# Fitting a minibinder to a mixed surface on a heme-binding protein

A protein surface that mixes oily side chains with charged groups and exposed backbone sets a binder a double problem. Covering nonpolar atoms releases water and is usually favorable, but covering polar atoms costs them hydrogen bonds that must be replaced. The target here, a heme-binding protein, presented such a surface to a helical minibinder of 68 residues.

Target sequence: MLVFNKYVQRSKYSRSQRMSVISLSEAQHVIDAGLAQADSAGVLLSISVVDPRGDLIAMARTDGALWRTPPLSRGKALASACFGRSSGEMTDNSQAPFMRALMEQLDGNFIPGQGALPIFRDGVLVGAAGGSGGTSQEDEDAVRAGIESAGLSATA

Starting binder sequence: SEVDELERKMEKLMKNPTEKNLQEVVDTVREKDLKTAFRLLAFDFSKKYPSPESGKTLLKLYKEAISD

This is the structural model for those sequences.
């Protein structure tokens, strides 16, 4: 009984945290649905899902997608998570002093270019997803399809 | 609204970057659980205030408001 009570208390706190962060199960759904949409469009992609801190939750690379697509998909997802915005919105502002300083703090893992979208649940940022391997619009389209299929939103 | 209050405090900080004004923003974000709104506003502010000095102020704010 003592061991069970200890685990119950930890599980309770973990549930509260999971409501504010996309779960592994949801992240896998986003990836699976996004890659399925890309496949139907004839596009070979990697998709990464990160939490609001930009830490990787899950990544998948379609067979035949280039080996550099996983880290590029992750870097775009990180950029999207930082501001709760599409990574494409950051293209024009990428040289601003604040953006450069933040990229230095993130050891160059921040990629401010189209292909990633934020993930919201009930107006709260719970993560971000990024794609790489197609055109920048094809990457974003796949990620959007994945997010919407999981019952989540790419807008606040 | 709380988001409007946050935005006003951020504007005050950018116009007068004192430690007091920075702490008022940080406290508002944390006490009212406004991290999502703050991330959205920080992006807008990075565009509105593009000077190197403003960039340093925004980075300090971001690290204190978002960091756990």
């Amino acid at each position: 009984m003592l061991v069970f009570n200890k685990y119950v208390q930890r599980s309770k706190y973990s549930r509260s945290q999971r409501m504010s962060v996309i779960s592994l199960s949801e992240a896998q759904h986003v990836i699976d649905a996004g890659l399925a949409q890309a496949d139907s469009a004839g596009v070979l992609l990697s998709i990464s899902v990160v939490d609001p801190r930009g830490d990787l939750i899950a990544m998948a690379r379609t067979d035949g997608a280039l080996w550099r697509t996983p880290p590029l998909s992750r870097g775009k997802a990180l950029a999207s998570a930082c501001f709760g915005r599409s990574s494409g919105e950051m293209t024009d502002n990428s040289q601003a002093p604040f953006m450069r300083a933040l990229m230095e703090q993130l050891d160059g893992n921040f990629i401010p270019g189209q292909g990633a979208l934020p993930i919201f649940r009930d107006g709260v940022l719970v993560g971000a997803a990024g794609g790489s391997g197609g055109t920048s619009q094809e990457d974003e389209d796949a990620v959007r399809a994945g997010i919407e299929s999981a019952g989540l939103s790419a807008t606040a | 609204s709380e988001v409007d209050e946050l935005e006003r405090k951020m504007e005050k900080l950018m116009k007068n970057p004192t430690e007091k004004n920075l702490q008022e923003v940080v406290d508002t974000v944390r006490e009212k659980d406004l991290k999502t709104a703050f991330r959205l506003l920080a992006f807008d502010f990075s565009k509105k205030y593009p000077s190197p000095e403003s960039g340093k102020t925004l980075l300090k704010l971001y690290k204190e408001a978002i960091s756990d």

All structures and effects on binding described here were predicted by computation, and none was measured in a laboratory.

In the starting model, the binder's third helix lay along target residues C82 to R85 and reached N93, while its fourth helix faced the target helix carrying F98 and L102. Each mutant was made from, and ranked against, the best design up to that point, called the reference. The starting binder was the first reference.

## 1. P50Q

P50Q was predicted to be beneficial. Proline in this binder loop had only grazed target P97, whereas glutamine rested against it, and binder P52 gave up its own contact with that residue. The longer side chain, or the release of proline's backbone constraint, may have helped the loop settle onto the target. This mutant became the reference.

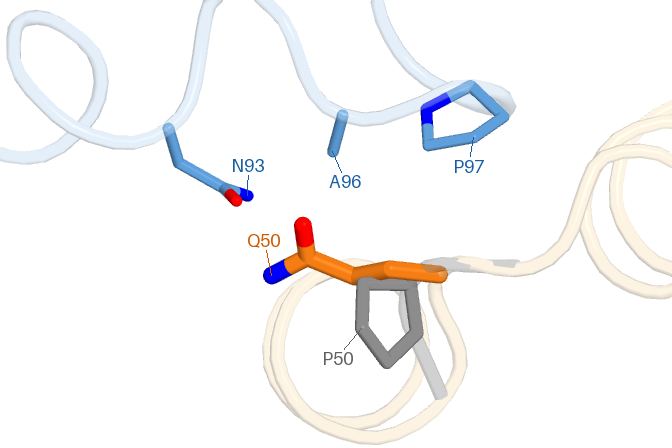
P50Q beside target N93, A96 and P97, with the old side chain in gray, the new one in orange and target residues in blue. Throughout, dashed lines are the polar contacts of just the one model drawn; only those that persist from model to model count as bonds in the text.

## 2. A42W

With A42W, predicted affinity decreased sharply. Alanine on the binder's third helix had sat against target F83, and tryptophan reached target F98 as well. Elsewhere, however, binder R39, Q50 and L58 lost their packing against target C82, P97 and F98, respectively. The large indole probably wedged apart surfaces that had fitted closely around a methyl group. Alanine was retained.

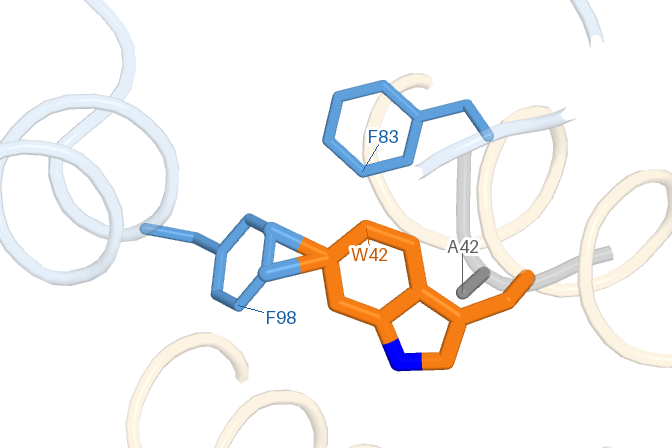
A42W with target F83 and F98.

## 3. K47H

The K47H mutant was predicted to bind worse and was set aside. Lysine and histidine at this third-helix position both lay against target N93, so the contacts did not explain the difference. Histidine is less favorable in a helix and usually uncharged, and either property could have contributed.

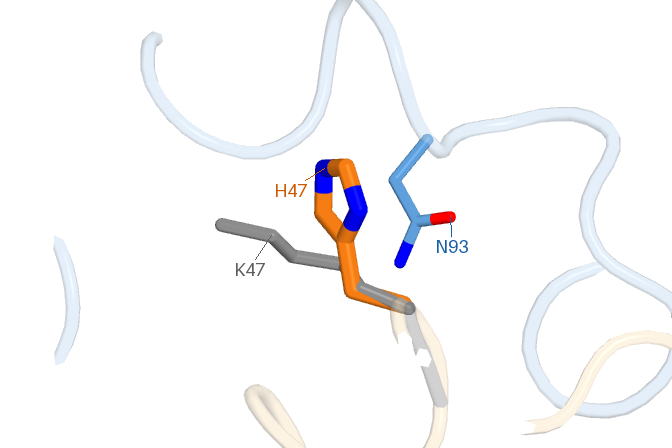
K47H next to target N93.

## 4. L40I and F43W

Together, L40I and F43W were predicted to be deleterious. On the third helix, isoleucine preserved leucine's backbone hydrogen bond to target R85 but no longer nestled against target G84 and R85. Tryptophan kept phenylalanine's contacts with target F83, R85, E89 and M90 and extended to N93 and M99. Binder T36 gained packing with target L125, while binder Q50 parted from target P97.

The wider reach of the ring therefore came with losses elsewhere. Neither substitution could be blamed alone, and neither was kept.

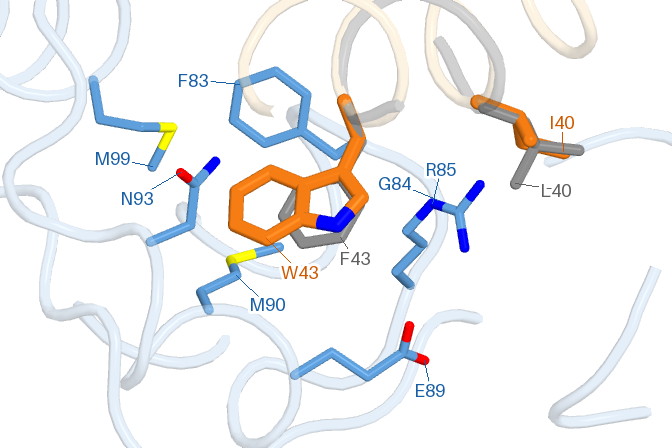
L40I and F43W among target F83, G84, R85, E89, M90, N93 and M99.

## 5. Q50W

Q50W was predicted to be neutral. Glutamine in the binder loop had contacted target P97, and tryptophan spread across target Q95, A96 and P97 without a clear advantage. That such different residues performed alike suggested that the earlier gain owed more to removing proline than to a particular side chain. The reference kept Q50.

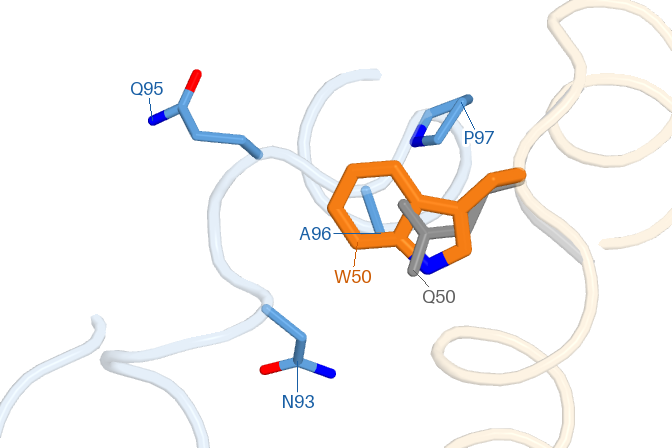
Q50W alongside target N93, Q95, A96 and P97.

## 6. T36Y

Predicted affinity was essentially unchanged by T36Y. Threonine on the third helix had touched target F120 and hydrogen-bonded to the backbone of target L125. Tyrosine kept the former contact, gave up the bond and reached target A156.

Nearby, binder R39 lost its hydrogen bond to the target C82 backbone, binder L40 left target G84, and binder F43 exchanged target E89 for M99. Gains and losses apparently balanced, and threonine stayed.

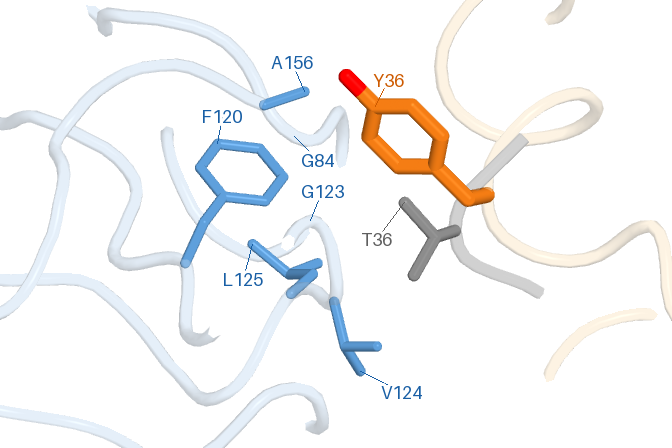
T36Y near target F120, V124, L125 and A156.

## 7. K63N

K63N increased predicted affinity. Lysine on the binder's fourth helix had made only glancing contact with target Q105, whereas asparagine formed a hydrogen bond to it. Amides pair well because each can both donate and accept, and a short side chain sacrifices less freedom when held in place. That pairing plausibly accounted for the gain, and N63 joined Q50 in the new reference.

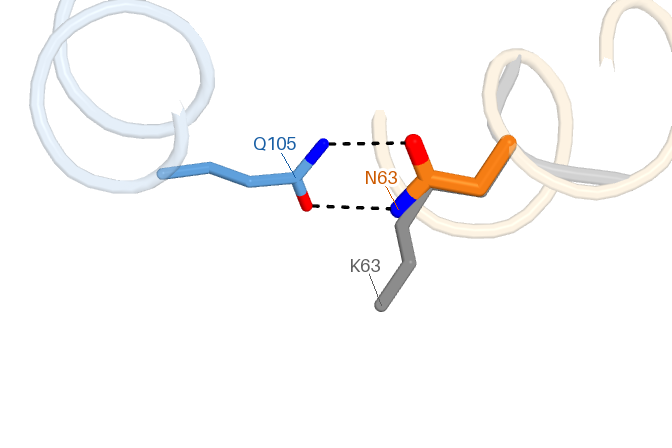
K63N facing target Q105.

## 8. K20E

By the model, the K20E mutant was about as likely to bind as the reference. Neither residue at this second-helix position made a persistent contact with the target, consistent with a charge reversal that mattered little. The substitution was not carried forward.

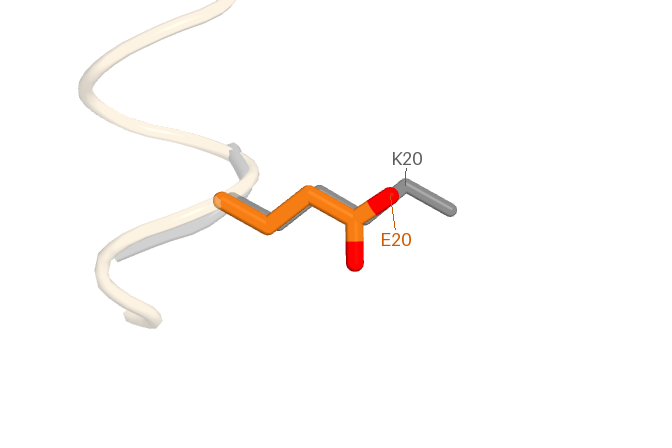
K20E, with no target residue close enough to be drawn.

## 9. A42M and F43S

The combination of A42M and F43S was predicted to be strongly deleterious. Methionine added target F98 to alanine's contact with target F83. Serine still touched target F83 and R85, and hydrogen-bonded to the latter, but lacked phenylalanine's reach to target E89 and M90. Binder S46 also lost target M99.

A new polar bond was probably poor compensation for an aromatic ring, and methionine may have crowded position 42 as tryptophan seemed to. These effects could not be separated, and the reference stood.

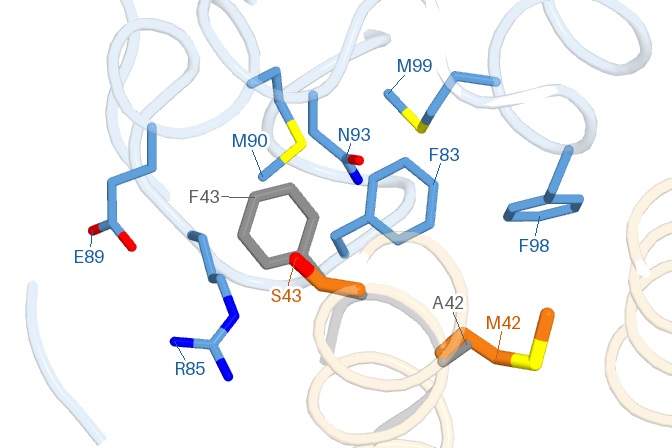
A42M and F43S with target F83, R85, E89, M90 and F98.

## 10. S46Y

Predicted affinity decreased with S46Y. Serine on the third helix had hydrogen-bonded to target N93 while fitting against target F98 and M99. Tyrosine touched all of these and target A96, but the hydrogen bond disappeared. Binder Q50 also separated from target P97, and binder Y62 from target L102. A small polar residue seemed to suit this space better than a ring that disturbed its neighbors, so serine remained.

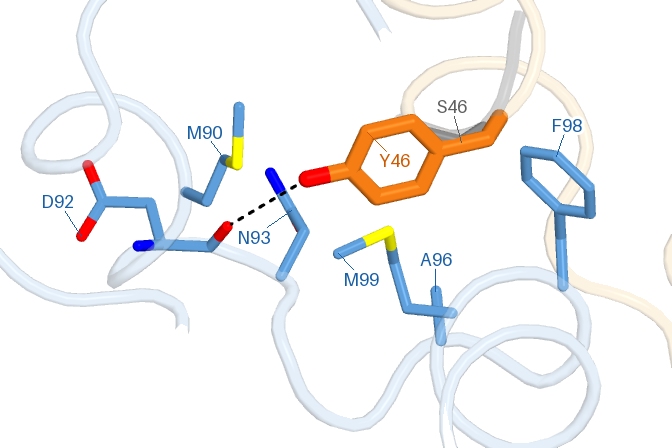
S46Y amid target N93, A96, F98 and M99.

## 11. R39T and F43L

The mutant carrying R39T and F43L was predicted to bind far worse. Arginine had reached from the third helix to hydrogen-bond with the backbone of target P52, A81 and C82, while lying against target C82, F83 and L125. Threonine engaged only target F83, through packing and a bond to its backbone. Leucine likewise kept only F83 among phenylalanine's target partners.

Binder T36 and L40 lost their hydrogen bonds to target L125 and R85, and binder A42 left target F83. Shortening both side chains appeared to loosen much of the helix, although the share of each was unknown. The pair was discarded.

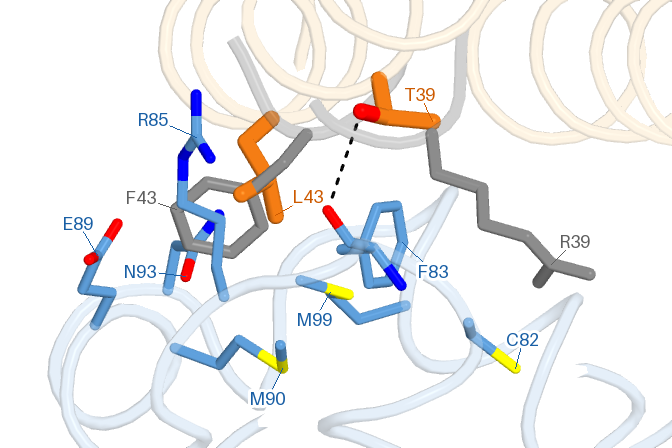
R39T and F43L beside target C82, F83, R85, E89 and M90.

## 12. K47G and L59R

K47G with L59R made the binder much less likely to bind, by the model. In the reference, binder K47 had touched target N93, and binder L59 on the fourth helix had covered target F98, A101 and L102. The mutant could not be placed reliably, so its contacts were unknown. Arginine may have brought a charge into a nonpolar patch, and glycine may have weakened the third helix. Neither was adopted.

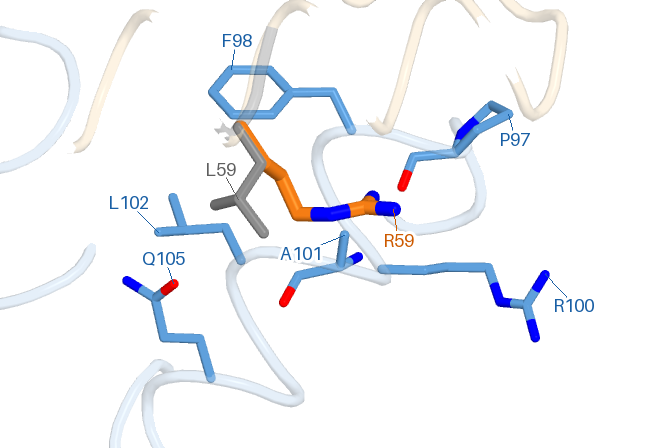
L59R near target F98, A101, L102 and Q105, with the mutant overlaid on the reference pose.

## 13. K47S

K47S had a neutral predicted effect. Serine replaced lysine's packing against target N93 with a hydrogen bond to the same residue, apparently an even trade. A positive charge thus seemed dispensable here, making charge loss alone an unlikely explanation for the histidine result. The reference retained lysine.

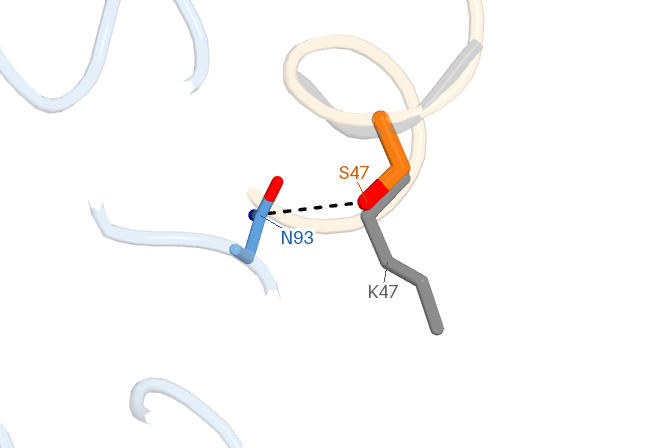
K47S adjacent to target N93.

## 14. L58M

The L58M mutant was predicted to bind about as well as the reference. Leucine and methionine each leaned from the fourth helix onto target F98. Both are nonpolar and similar in volume, which probably let either cover the ring adequately. Leucine was left in place.

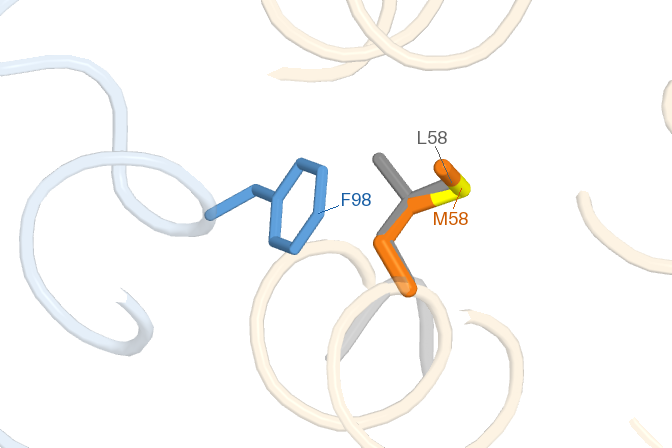
L58M opposite target F98.

## 15. T36M and Y62V

Predicted affinity decreased steeply when T36M was combined with Y62V. Binder T36 had contacted target F120, V124 and L125 and bonded to the L125 backbone. Binder Y62, on the fourth helix, had lain against target C82, F98 and L102 and bonded to the C82 backbone.

No trustworthy arrangement of the mutant complex emerged, but neither new side chain had a hydroxyl to reproduce those bonds. The tolerance of T36Y cast more suspicion on Y62V without isolating it. Both substitutions were dropped.

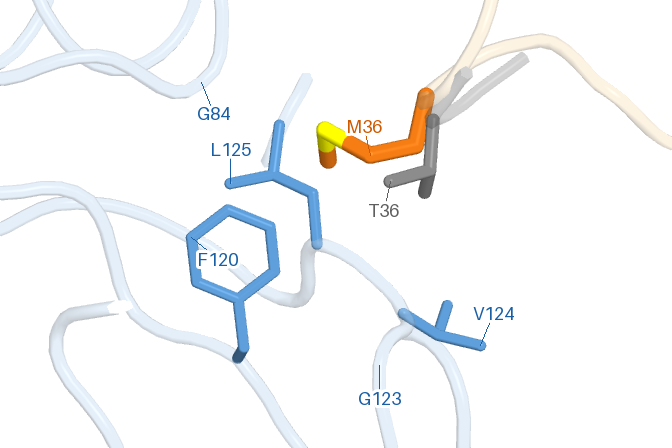
T36M near target F120, V124 and L125, with the mutant superimposed on the reference pose.

## 16. G55L

G55L was predicted to be highly deleterious. Glycine on the fourth helix had just skimmed target P97 and F98, and leucine pressed against both. Binder L59 lost target L102, while contact with target M99 passed from binder S46 to binder F43. Although leucine generally favors helices more than glycine does, the absence of a side chain probably allowed the two proteins to approach closely here. Glycine was kept.

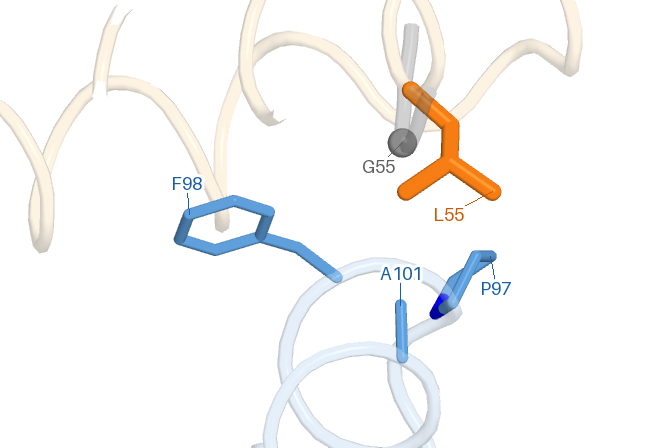
G55L with target P97, F98 and A101.

## 17. E7K and R30K

With E7K and R30K together, the binder was predicted to bind better. Position 7 lay on its first helix and position 30 on its second, and neither held a lasting target contact before or after. The contacts therefore offered no explanation. A change in overall charge or in the binder's own fold was possible, but neither substitution could be credited separately. Both entered the reference.

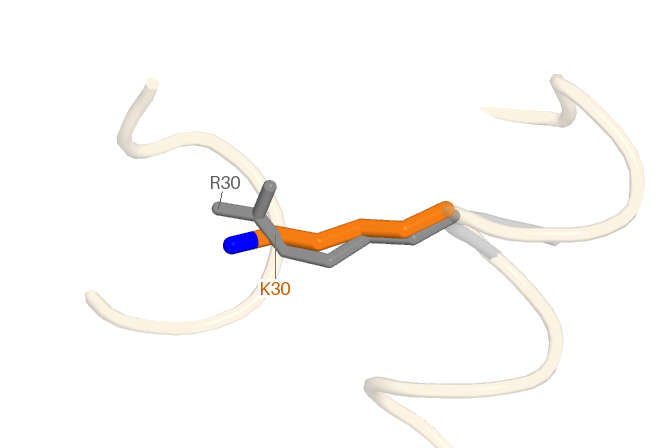
R30K, with no target residue near enough to appear.

## 18. N63L

N63L decreased predicted affinity. Leucine still touched target Q105 but could not reproduce asparagine's hydrogen bond, and added packing between binder T36 and target L125 did not make up the difference. Asparagine had now outranked both lysine and leucine, supporting the inference that this position benefited from a well-placed polar partner. The reference kept N63.

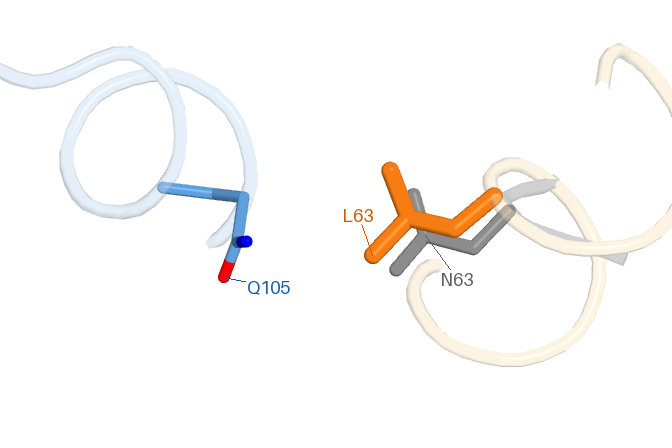
N63L beside target Q105.

## The resulting design

The best design overall was mutant 17, which carried E7K, R30K, P50Q and K63N and was predicted to bind far better than the starting binder.

Final binder sequence: SEVDELKRKMEKLMKNPTEKNLQEVVDTVKEKDLKTAFRLLAFDFSKKYQSPESGKTLLKLYNEAISD

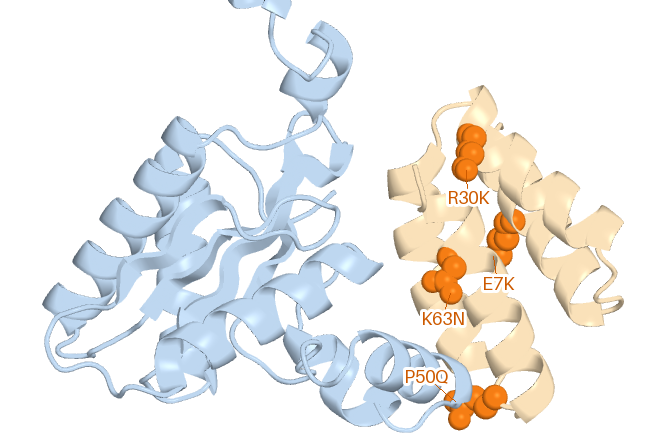
The whole final complex, with the target in pale blue, the binder in pale orange and side chains that differ from the start as orange spheres.

## What the predictions favored

On the binder's third helix, the predictions favored a long hydrogen-bond donor, R39, directed at the target backbone, and an aromatic F43 spread across target F83 and M90. Binder L40 and the salt bridge from binder D44 engaged target R85. On the fourth helix, nonpolar L58 and L59 met target F98, while binder Y62 combined ring packing with a bond to the target backbone. Support for positions 39, 40, 43, 59 and 62 came from contacts and paired substitutions, and D44 was never varied.

Around this core, the preferred binder residues were a small polar S46 for target N93, the amide of N63 for target Q105, and glutamine or tryptophan over proline at position 50. K7 and K30 helped as a pair for unclear reasons. The binder tolerated tyrosine at 36, serine at 47 and methionine at 58, but histidine at 47 was disfavored.

The predictions argued against shortening the main anchoring side chains and, less certainly, against placing charge on the nonpolar patch around target F98. They also warned against bulk at binder A42, S46 and G55, where larger residues touched more of the target but displaced contacts elsewhere and lowered predicted affinity.